Design review of a nanobody against a putative pterin-4-alpha-carbinolamine dehydratase

The starting design was a nanobody (VHH) that sat against the C-terminal helix of a putative pterin-4-alpha-carbinolamine dehydratase, with its CDR3 reaching across a neighbouring loop and strand. Nothing here was measured: the structures were computed, and every statement about binding was inferred from them.

Target sequence: MENDRVLLGFGEIDAQIADTAFRRDGSRLVAEYETGDFSGAVRLLDRVAEAAEEFNHHPDVRLAWGRIVFELRSHDVGGVTARDIRLAHRIERLAAG

Starting nanobody sequence: QVQLVESGGGLVQPGGSLRLSCAASGFTLSSYAMIWVRQAPGKGPEWIAYIYRDGTTYRDDSTKGRFTISRDNAKNTLYLQMTSLKPEDTALYYCARRDVKTARNDYRGPGTQVTVSS

Computed backbone of the complex, before any changes:
């Protein structure tokens, strides 16, 4: 079983997010998704919220007209862990549809 | 010239199976993440299955494991194997190439219609 509270190294993070829109920004992961309009951003957020509750791990979110920004980090350890990586990939897949 | 062309759709009875194909040209399939998406009349697009460049696959839980994405790199072709089809699976199915840098589906095919009806 993996330890979900272990801080990941920057190289490991970069390798694990390469197939997503997320990029490392210091101690967090950030991605922006275009959604066409505000309603589209809200719909994507609703789907991400379901996943966040399922994972018990939640993003910081900024909504803008036609786009949404997700920011991920594990506050308990002050950086990026496997929890952030798993949610990043789930968000990538939800945003692809 | 990048092109994606889907095939294999049609009319099928509930409980049936179909295998959709997505022939890719103008790029190497395994160099990109690829997805299958469906769109039913009056609904927004819904991702179904996702394959990463390294071959790792994911599928949306809403299909309850009935749909499987795969690819044949030698034929440069993506597949979607569908089983236990239900009327709610009726939709236009298309493949798309994921551009992760822009967070967009930069190319898609015209789609193939799947209709599940008695």
């Amino acid at each position: 079983m993996e330890n979900d509270r272990v801080l990941l190294g920057f190289g490991e993070i970069d390798a694990q997010i390469a197939d997503t829109a997320f990029r490392r920004d210091g101690s967090r992961l950030v991605a922006e998704y275009e959604t066409g309009d505000f309603s589209g951003a809200v719909r994507l957020l609703d789907r991400v919220a379901e996943a966040a509750e399922e994972f018990n791990h939640h993003p910081d979110v900024r909504l803008a007209w036609g786009r949404i920004v997700f920011e991920l980090r594990s506050h308990d350890v002050g950086g990026v862990t496997a929890r952030d990586i798993r949610l990043a990939h789930r968000i990538e897949r939800l945003a692809a549809g | 010239q990048v092109q994606l062309v889907e095939s294999g759709g049609g009319l099928v009875q509930p409980g049936g199976s179909l295998r959709l194909s997505c022939a890719a040209s103008g790029f190497t399939l395994s160099s990109y993440a690829m997805i299958w998406v469906r769109q039913a009349p009056g609904k927004g697009p819904e991702w179904i299955a996702y394959i990463y460049r390294d071959g790792t696959t994911y599928r949306d839980d809403s299909t309850k494991g009935r749909f499987t994405i795969s690819r044949d790199n030698a034929k440069n072709t993506l597949y979607l194997q569908m089983t236990s089809l239900k009327p709610e699976d009726t939709a236009l199915y298309y493949c798309a190439r994921r551009d992760v840098k822009t967070a967009r589906n930069d190319y898609r095919g015209p789609g193939t219609q799947v209709t599940v009806s008695s």

Residues are numbered sequentially along each chain, not by an antibody scheme. On the target helix, Glu92 formed a hydrogen bond with binder Tyr50 and a salt bridge with binder Arg98. Target Arg93 lay against the binder's Trp47, Tyr50 and Tyr58, while target Ala96 met the binder's Ile35, Tyr50, Arg98 and Asn105. Binder Tyr52 spanned the helix and the target loop carrying Asp19, which also engaged binder Arg53 and Val100. At the strand, binder Ala103 and Arg104 met target Tyr33 and Glu34, respectively. Each candidate was made from the best design so far, the incumbent, and compared with it.

The replacement T102R, in CDR3, was predicted to bind far more tightly. Neither threonine nor arginine held a lasting contact with the target, but their neighbours gained some. Binder Val100 formed a backbone-to-backbone hydrogen bond with target Ala21 and rested against Glu92, and binder Lys101 hydrogen-bonded to the backbone of target Ile17. The benefit may have been indirect, through the loop's shape or added positive charge near an acidic surface. This candidate became the incumbent.

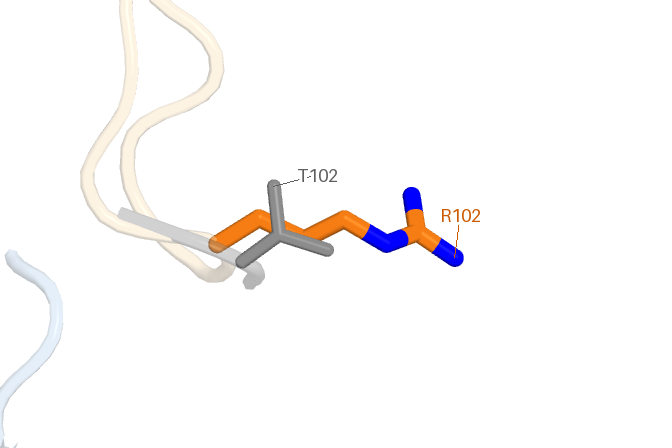
Binder replacement T102R, with the old side chain gray and the new one orange; target residues, blue in the close-ups, are too distant to appear here. These views use one predicted model apiece and draw its polar contacts as dashes; only those that persist from model to model count as bonds in the text.

With Y52R, in CDR2, the nanobody was predicted to bind far more weakly. The tyrosine had lain against target Asp19 and His89 and hydrogen-bonded to His89 and Arg93. Arginine exchanged all of this for a salt bridge to Asp19, which binder Arg53 already served. That charge pair apparently could not substitute for a ring and hydroxyl joining loop to helix.

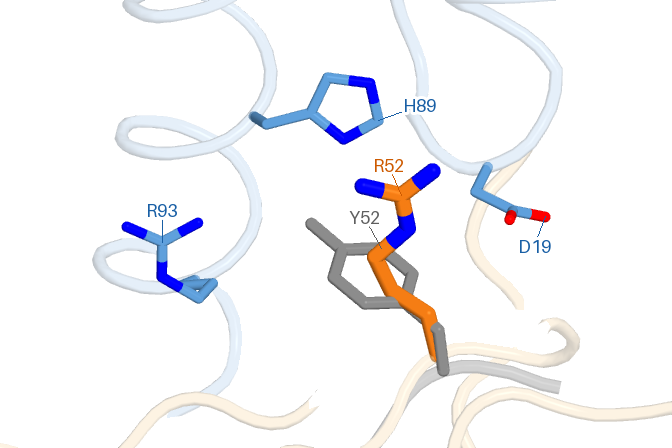
Y52R beside target Asp19, His89 and Arg93.

Y58A, also in CDR2, gave a candidate predicted to bind more weakly. Alanine still touched target Arg93, though a methyl group offers an arginine much less surface than a ring does. Farther away, binder Val100 lost contact with target Glu92, and binder Lys101 with target Ile17 and Ala18, suggesting a shift in how the nanobody sat.

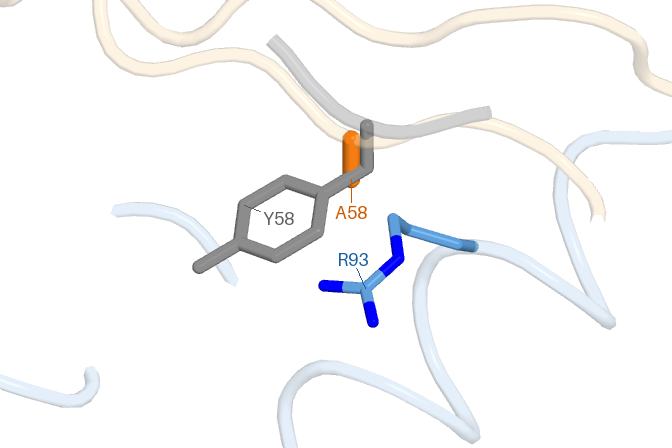
Y58A beside target Arg93.

The CDR3 replacement N105K was predicted to bind much more weakly. Asparagine had hydrogen-bonded to the backbone of target Ala96, and with lysine the nanobody could not be placed reliably. A short, neutral amide probably suited that backbone group better than a long, charged chain.

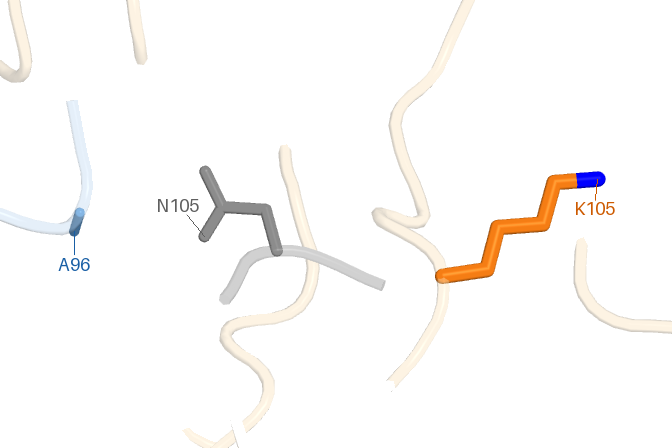
N105K laid onto the incumbent's pose, near target Ala96.

Y52N produced a design predicted to bind far more weakly. No dependable arrangement of the complex emerged. Although asparagine can form hydrogen bonds, it was presumably too short to reproduce the tyrosine's reach across target Asp19, His89 and Arg93.

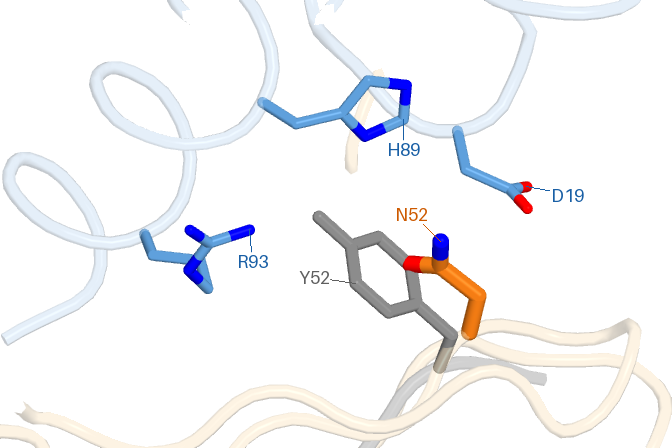
Y52N with target Asp19, His89 and Arg93.

Combining Y50W+R104H gave a candidate predicted to bind far more weakly, with no settled position on the target. Tryptophan lacked the hydroxyl that binder Tyr50 had offered target Glu92, and the mostly neutral histidine was unlikely to preserve the salt bridge to target Glu34. Either replacement, or both, could have been responsible.

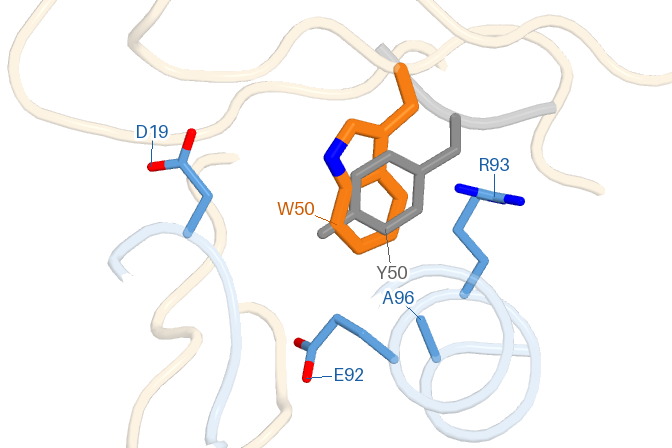
Y50W among target Asp19, Glu92, Arg93 and Ala96.

The pair R53K+V100R was predicted to bind much more weakly, and its placement was uncertain. Lysine retained the charge with which binder Arg53 had paired with target Asp19, but not its forked hydrogen-bonding group. Arginine put a long, charged chain where the compact binder Val100 had nestled against target Asp19, Thr20 and Glu92. Their effects could not be separated.

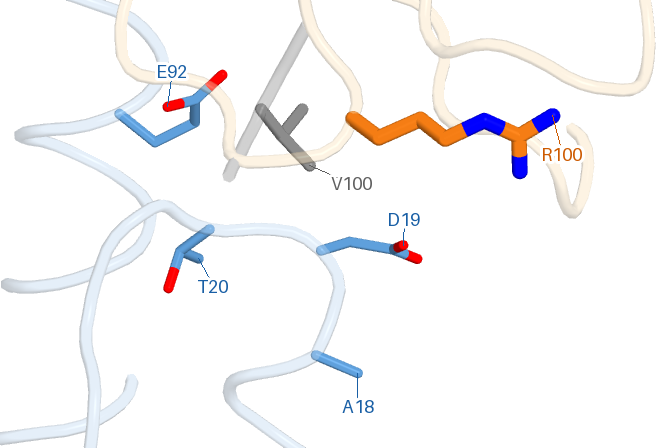
V100R laid onto the incumbent's pose, with target Ala18, Asp19, Thr20 and Glu92.

A candidate carrying Y58E was predicted to bind far more weakly. Glutamate might seem a natural partner for target Arg93, yet it only lay against that residue, without a salt bridge. The same CDR3 contacts disappeared as with Y58A. Together, the two results suggested that this position needed an aromatic face more than a complementary charge.

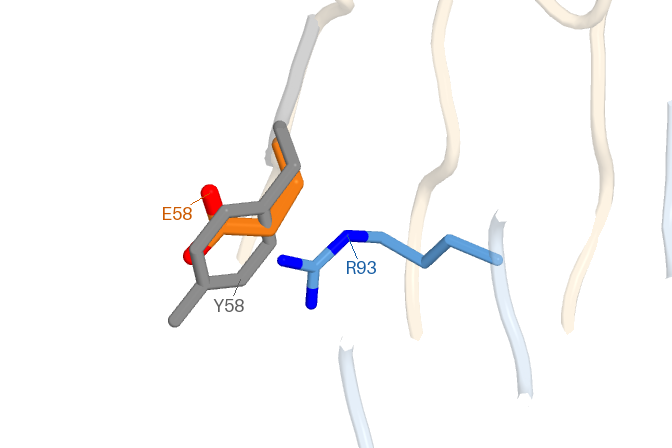
Y58E beside target Arg93.

With I35T+Y58F, the design was predicted to bind more tightly. Binder Thr35, in CDR1, stayed against target Ala96, and binder Phe58 kept a ring on target Arg93, so the tyrosine hydroxyl appeared dispensable. The framework gained contact with the target's C-terminal end: binder Val37 and Pro45 met Gly97, and binder Trp47 met Ala96. Meanwhile binder Lys101 let go of target Ile17, Ala18 and Thr20. Neither replacement was tried alone, so the credit belonged to the pair, which joined T102R in the incumbent.

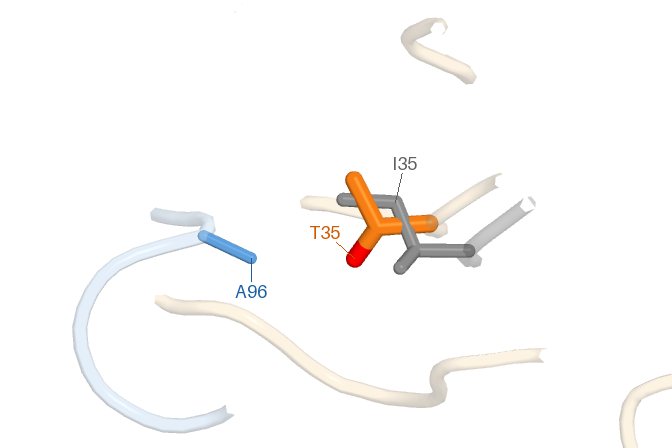
I35T beside target Ala96.

Y50K+R98F was predicted to bind far more weakly and yielded no reliable complex. It replaced both binder side chains that had made polar contacts with target Glu92, the Tyr50 hydrogen bond and the Arg98 salt bridge. Both had also covered target Ala96. Disruption of this cluster was a plausible cause, though the share of each replacement was unknown.

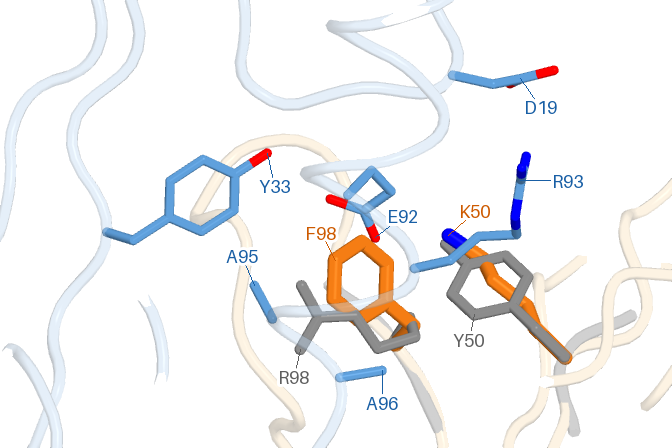
Y50K+R98F laid onto the incumbent's pose, with target residues including Glu92, Arg93 and Ala96.

In CDR3, V100G+A103G led to a candidate predicted to bind more weakly. The valine had contacted target Asp19, Thr20 and Glu92 and shared a backbone hydrogen bond with Ala21, whereas its glycine successor only grazed Thr20 and Ala21. Binder Gly103 brushed target Ala21 and the strand around Tyr33, where alanine had rested. Binder Arg104 gained packing against target Glu34, evidently too little to compensate.

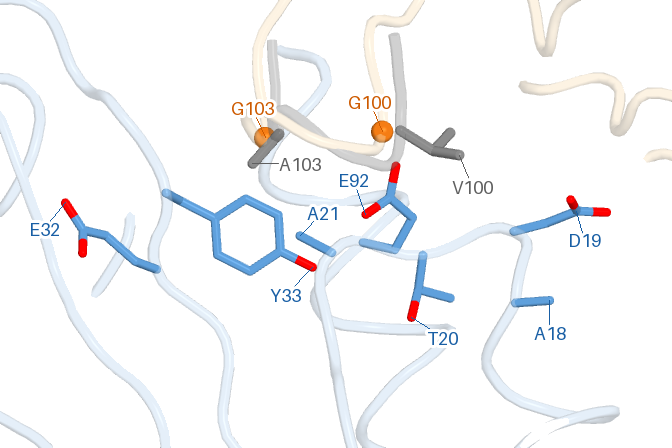
V100G+A103G with target residues including Asp19, Thr20, Ala21 and Tyr33.

V100Y was predicted to bind about as tightly as the incumbent. Tyrosine kept the contacts with target Asp19, Thr20 and Glu92, and a hydrogen bond to the Asp19 backbone took the place of the one to Ala21. The site seemed to accommodate a larger uncharged side chain without rewarding it, and valine stayed.

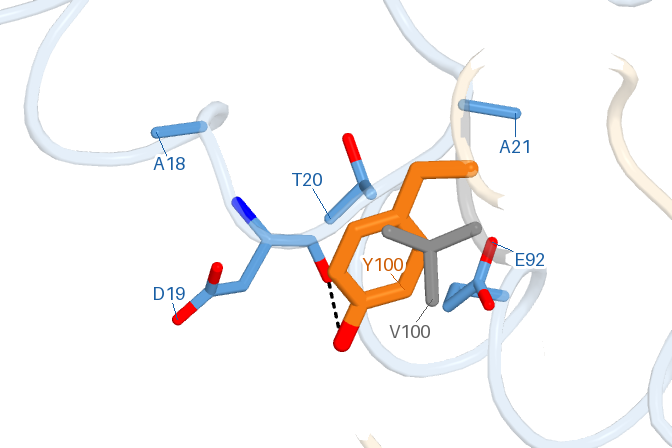
V100Y with target Ala18, Asp19, Thr20, Ala21 and Glu92.

The candidate with Y52H+R104H was predicted to bind far more weakly, and it could not be positioned with confidence. Histidine offered a shorter ring where tyrosine had reached target His89 and Arg93, and little charge where arginine had paired with target Glu34. Both were plausible losses, but neither was isolated.

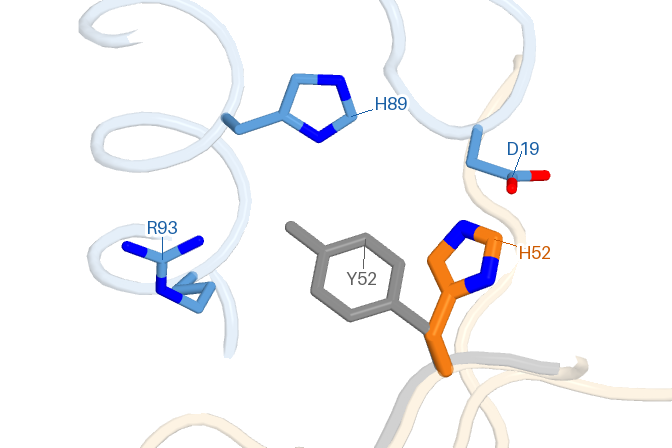
Y52H laid onto the incumbent's pose, with target Asp19, His89 and Arg93.

On its own, A103G was predicted to bind more tightly. The alanine's contact with target Tyr33 gave way to a backbone-to-backbone hydrogen bond with target Glu34, and binder Arg104 now lay against Glu34 as well as pairing with its charge. Glycine's small size and backbone freedom probably let the loop approach the strand. The result also pointed to V100G as the liability in the double-glycine candidate. A103G was carried into the incumbent.

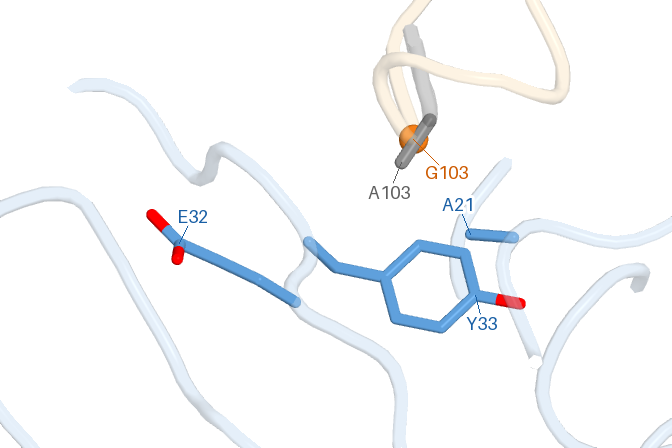
A103G near target Ala21, Glu32 and Tyr33.

After Y50G, the nanobody was predicted to bind far more weakly. Glycine made no persistent contact where tyrosine had hydrogen-bonded to target Glu92 and covered Glu92, Arg93 and Ala96. Binder Tyr52 also lost target Arg93, and binder Trp47 lost target Leu94, suggesting that the ring had helped seat its neighbours. New contacts from binder Arg53 to target Ala18 and Asp19 did not make up the difference.

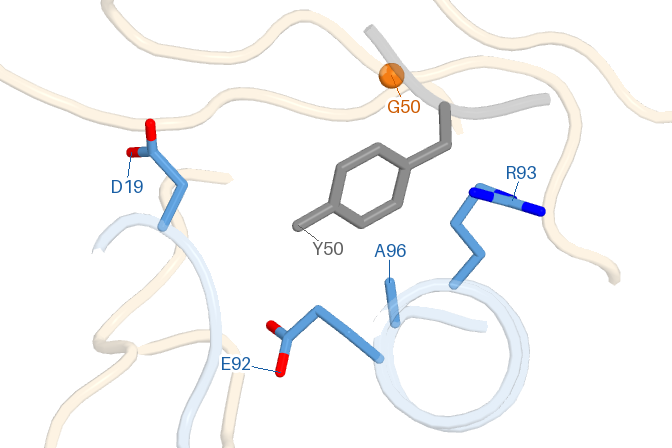
Y50G among target Asp19, Glu92, Arg93 and Ala96.

Y50P gave a design predicted to bind much more weakly, with no trustworthy placement. Like glycine, proline removed the ring and hydroxyl that had faced the target helix, and it may also have distorted the binder's own strand.

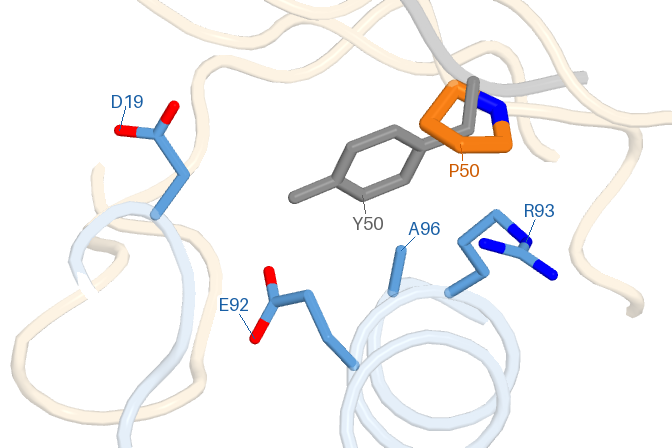
Y50P laid onto the incumbent's pose, with target Asp19, Glu92, Arg93 and Ala96.

The N105Y candidate was predicted to bind far more weakly, and its position on the target was unresolved. Tyrosine, like lysine before it, was much longer than the asparagine that had bonded to the backbone of target Ala96. Size or hydrogen-bond geometry therefore seemed a better explanation than charge.

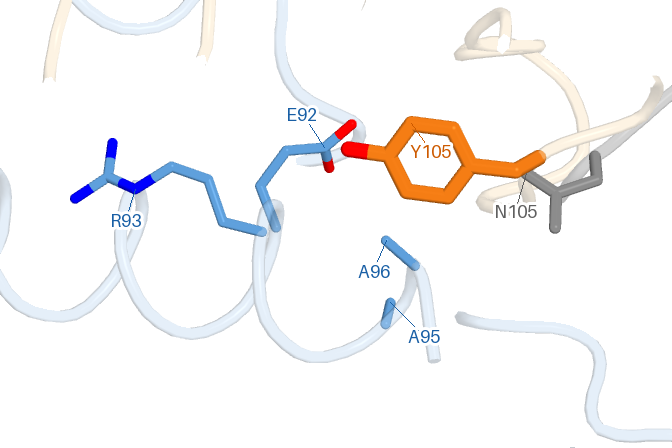
N105Y near target Glu92, Arg93, Ala95 and Ala96.

Reversing a charge with R104D produced a nanobody predicted to bind far more weakly. Aspartate still touched target Glu34, but the salt bridge was gone, and the two acids probably repelled each other. Other binder contacts went too: Tyr52's packing against target Arg93, Val100's backbone bond to target Ala21, and a salt bridge from framework Asp60 to target Arg47. Binder Arg53 gained packing against target Asp19.

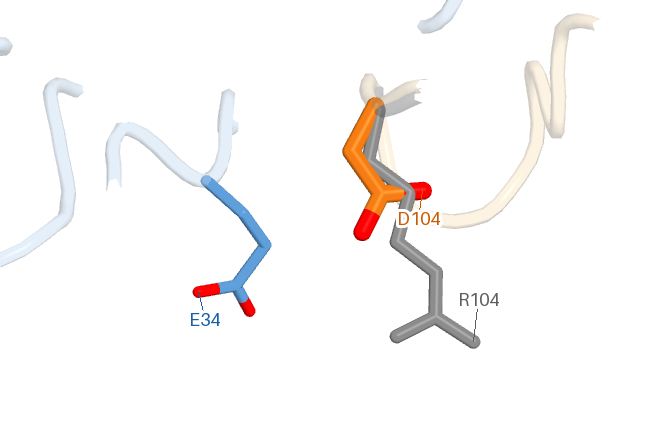
R104D beside target Glu34.

Y50E+R98Y was predicted to bind much more weakly, and no credible complex was obtained. In the incumbent's pose, the pair would have set an acid beside target Glu92 while removing that residue's positive partner. This was a likely source of trouble, although neither replacement could be blamed alone.

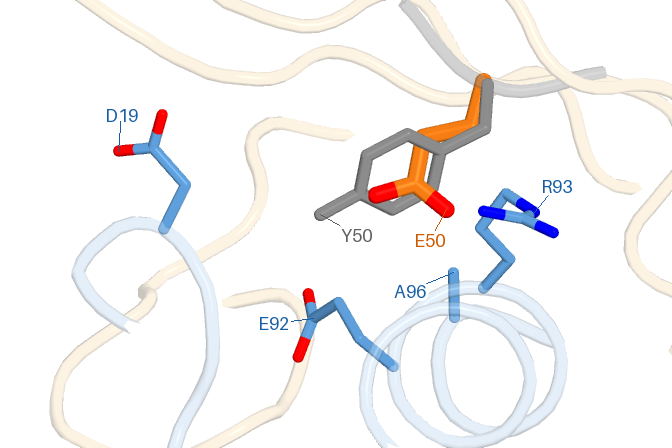
Y50E laid onto the incumbent's pose, with target Asp19, Glu92, Arg93 and Ala96.

The best design overall carried I35T+Y58F+T102R+A103G. It was predicted to bind far more tightly than the starting nanobody, and its interface was modelled with confidence.

Final nanobody sequence: QVQLVESGGGLVQPGGSLRLSCAASGFTLSSYAMTWVRQAPGKGPEWIAYIYRDGTTFRDDSTKGRFTISRDNAKNTLYLQMTSLKPEDTALYYCARRDVKRGRNDYRGPGTQVTVSS

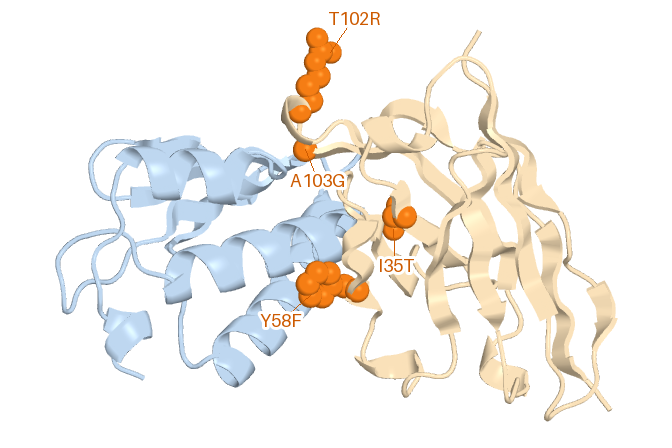
The whole final complex, with the target pale blue, the binder pale orange and the side chains changed by I35T+Y58F+T102R+A103G as orange spheres.

The predictions favored a binder that covered the target's C-terminal helix with aromatic side chains: Tyr50 and Tyr52, which combined packing with hydrogen bonds, and a ring at position 58 against target Arg93. Binder Trp47 added to this surface but was never varied. Near target Ala96, they favored the short amide of binder Asn105 and accepted Thr35 together with Phe58. Binder Arg53, Arg98 and Arg104 paired with target Asp19, Glu92 and Glu34, respectively, although only Arg104 was replaced on its own. In CDR3, the predictions preferred valine or tyrosine at 100, arginine at 102 and glycine at 103, with Val100 and Gly103 bonding to the target's backbone. They argued against removing the binder's rings at 50, 52 or 58, lengthening the side chain at 105, reducing 100 to glycine or placing an acid at 104. Trading a ring for a charge was disfavored even when an opposite charge lay close by on the target.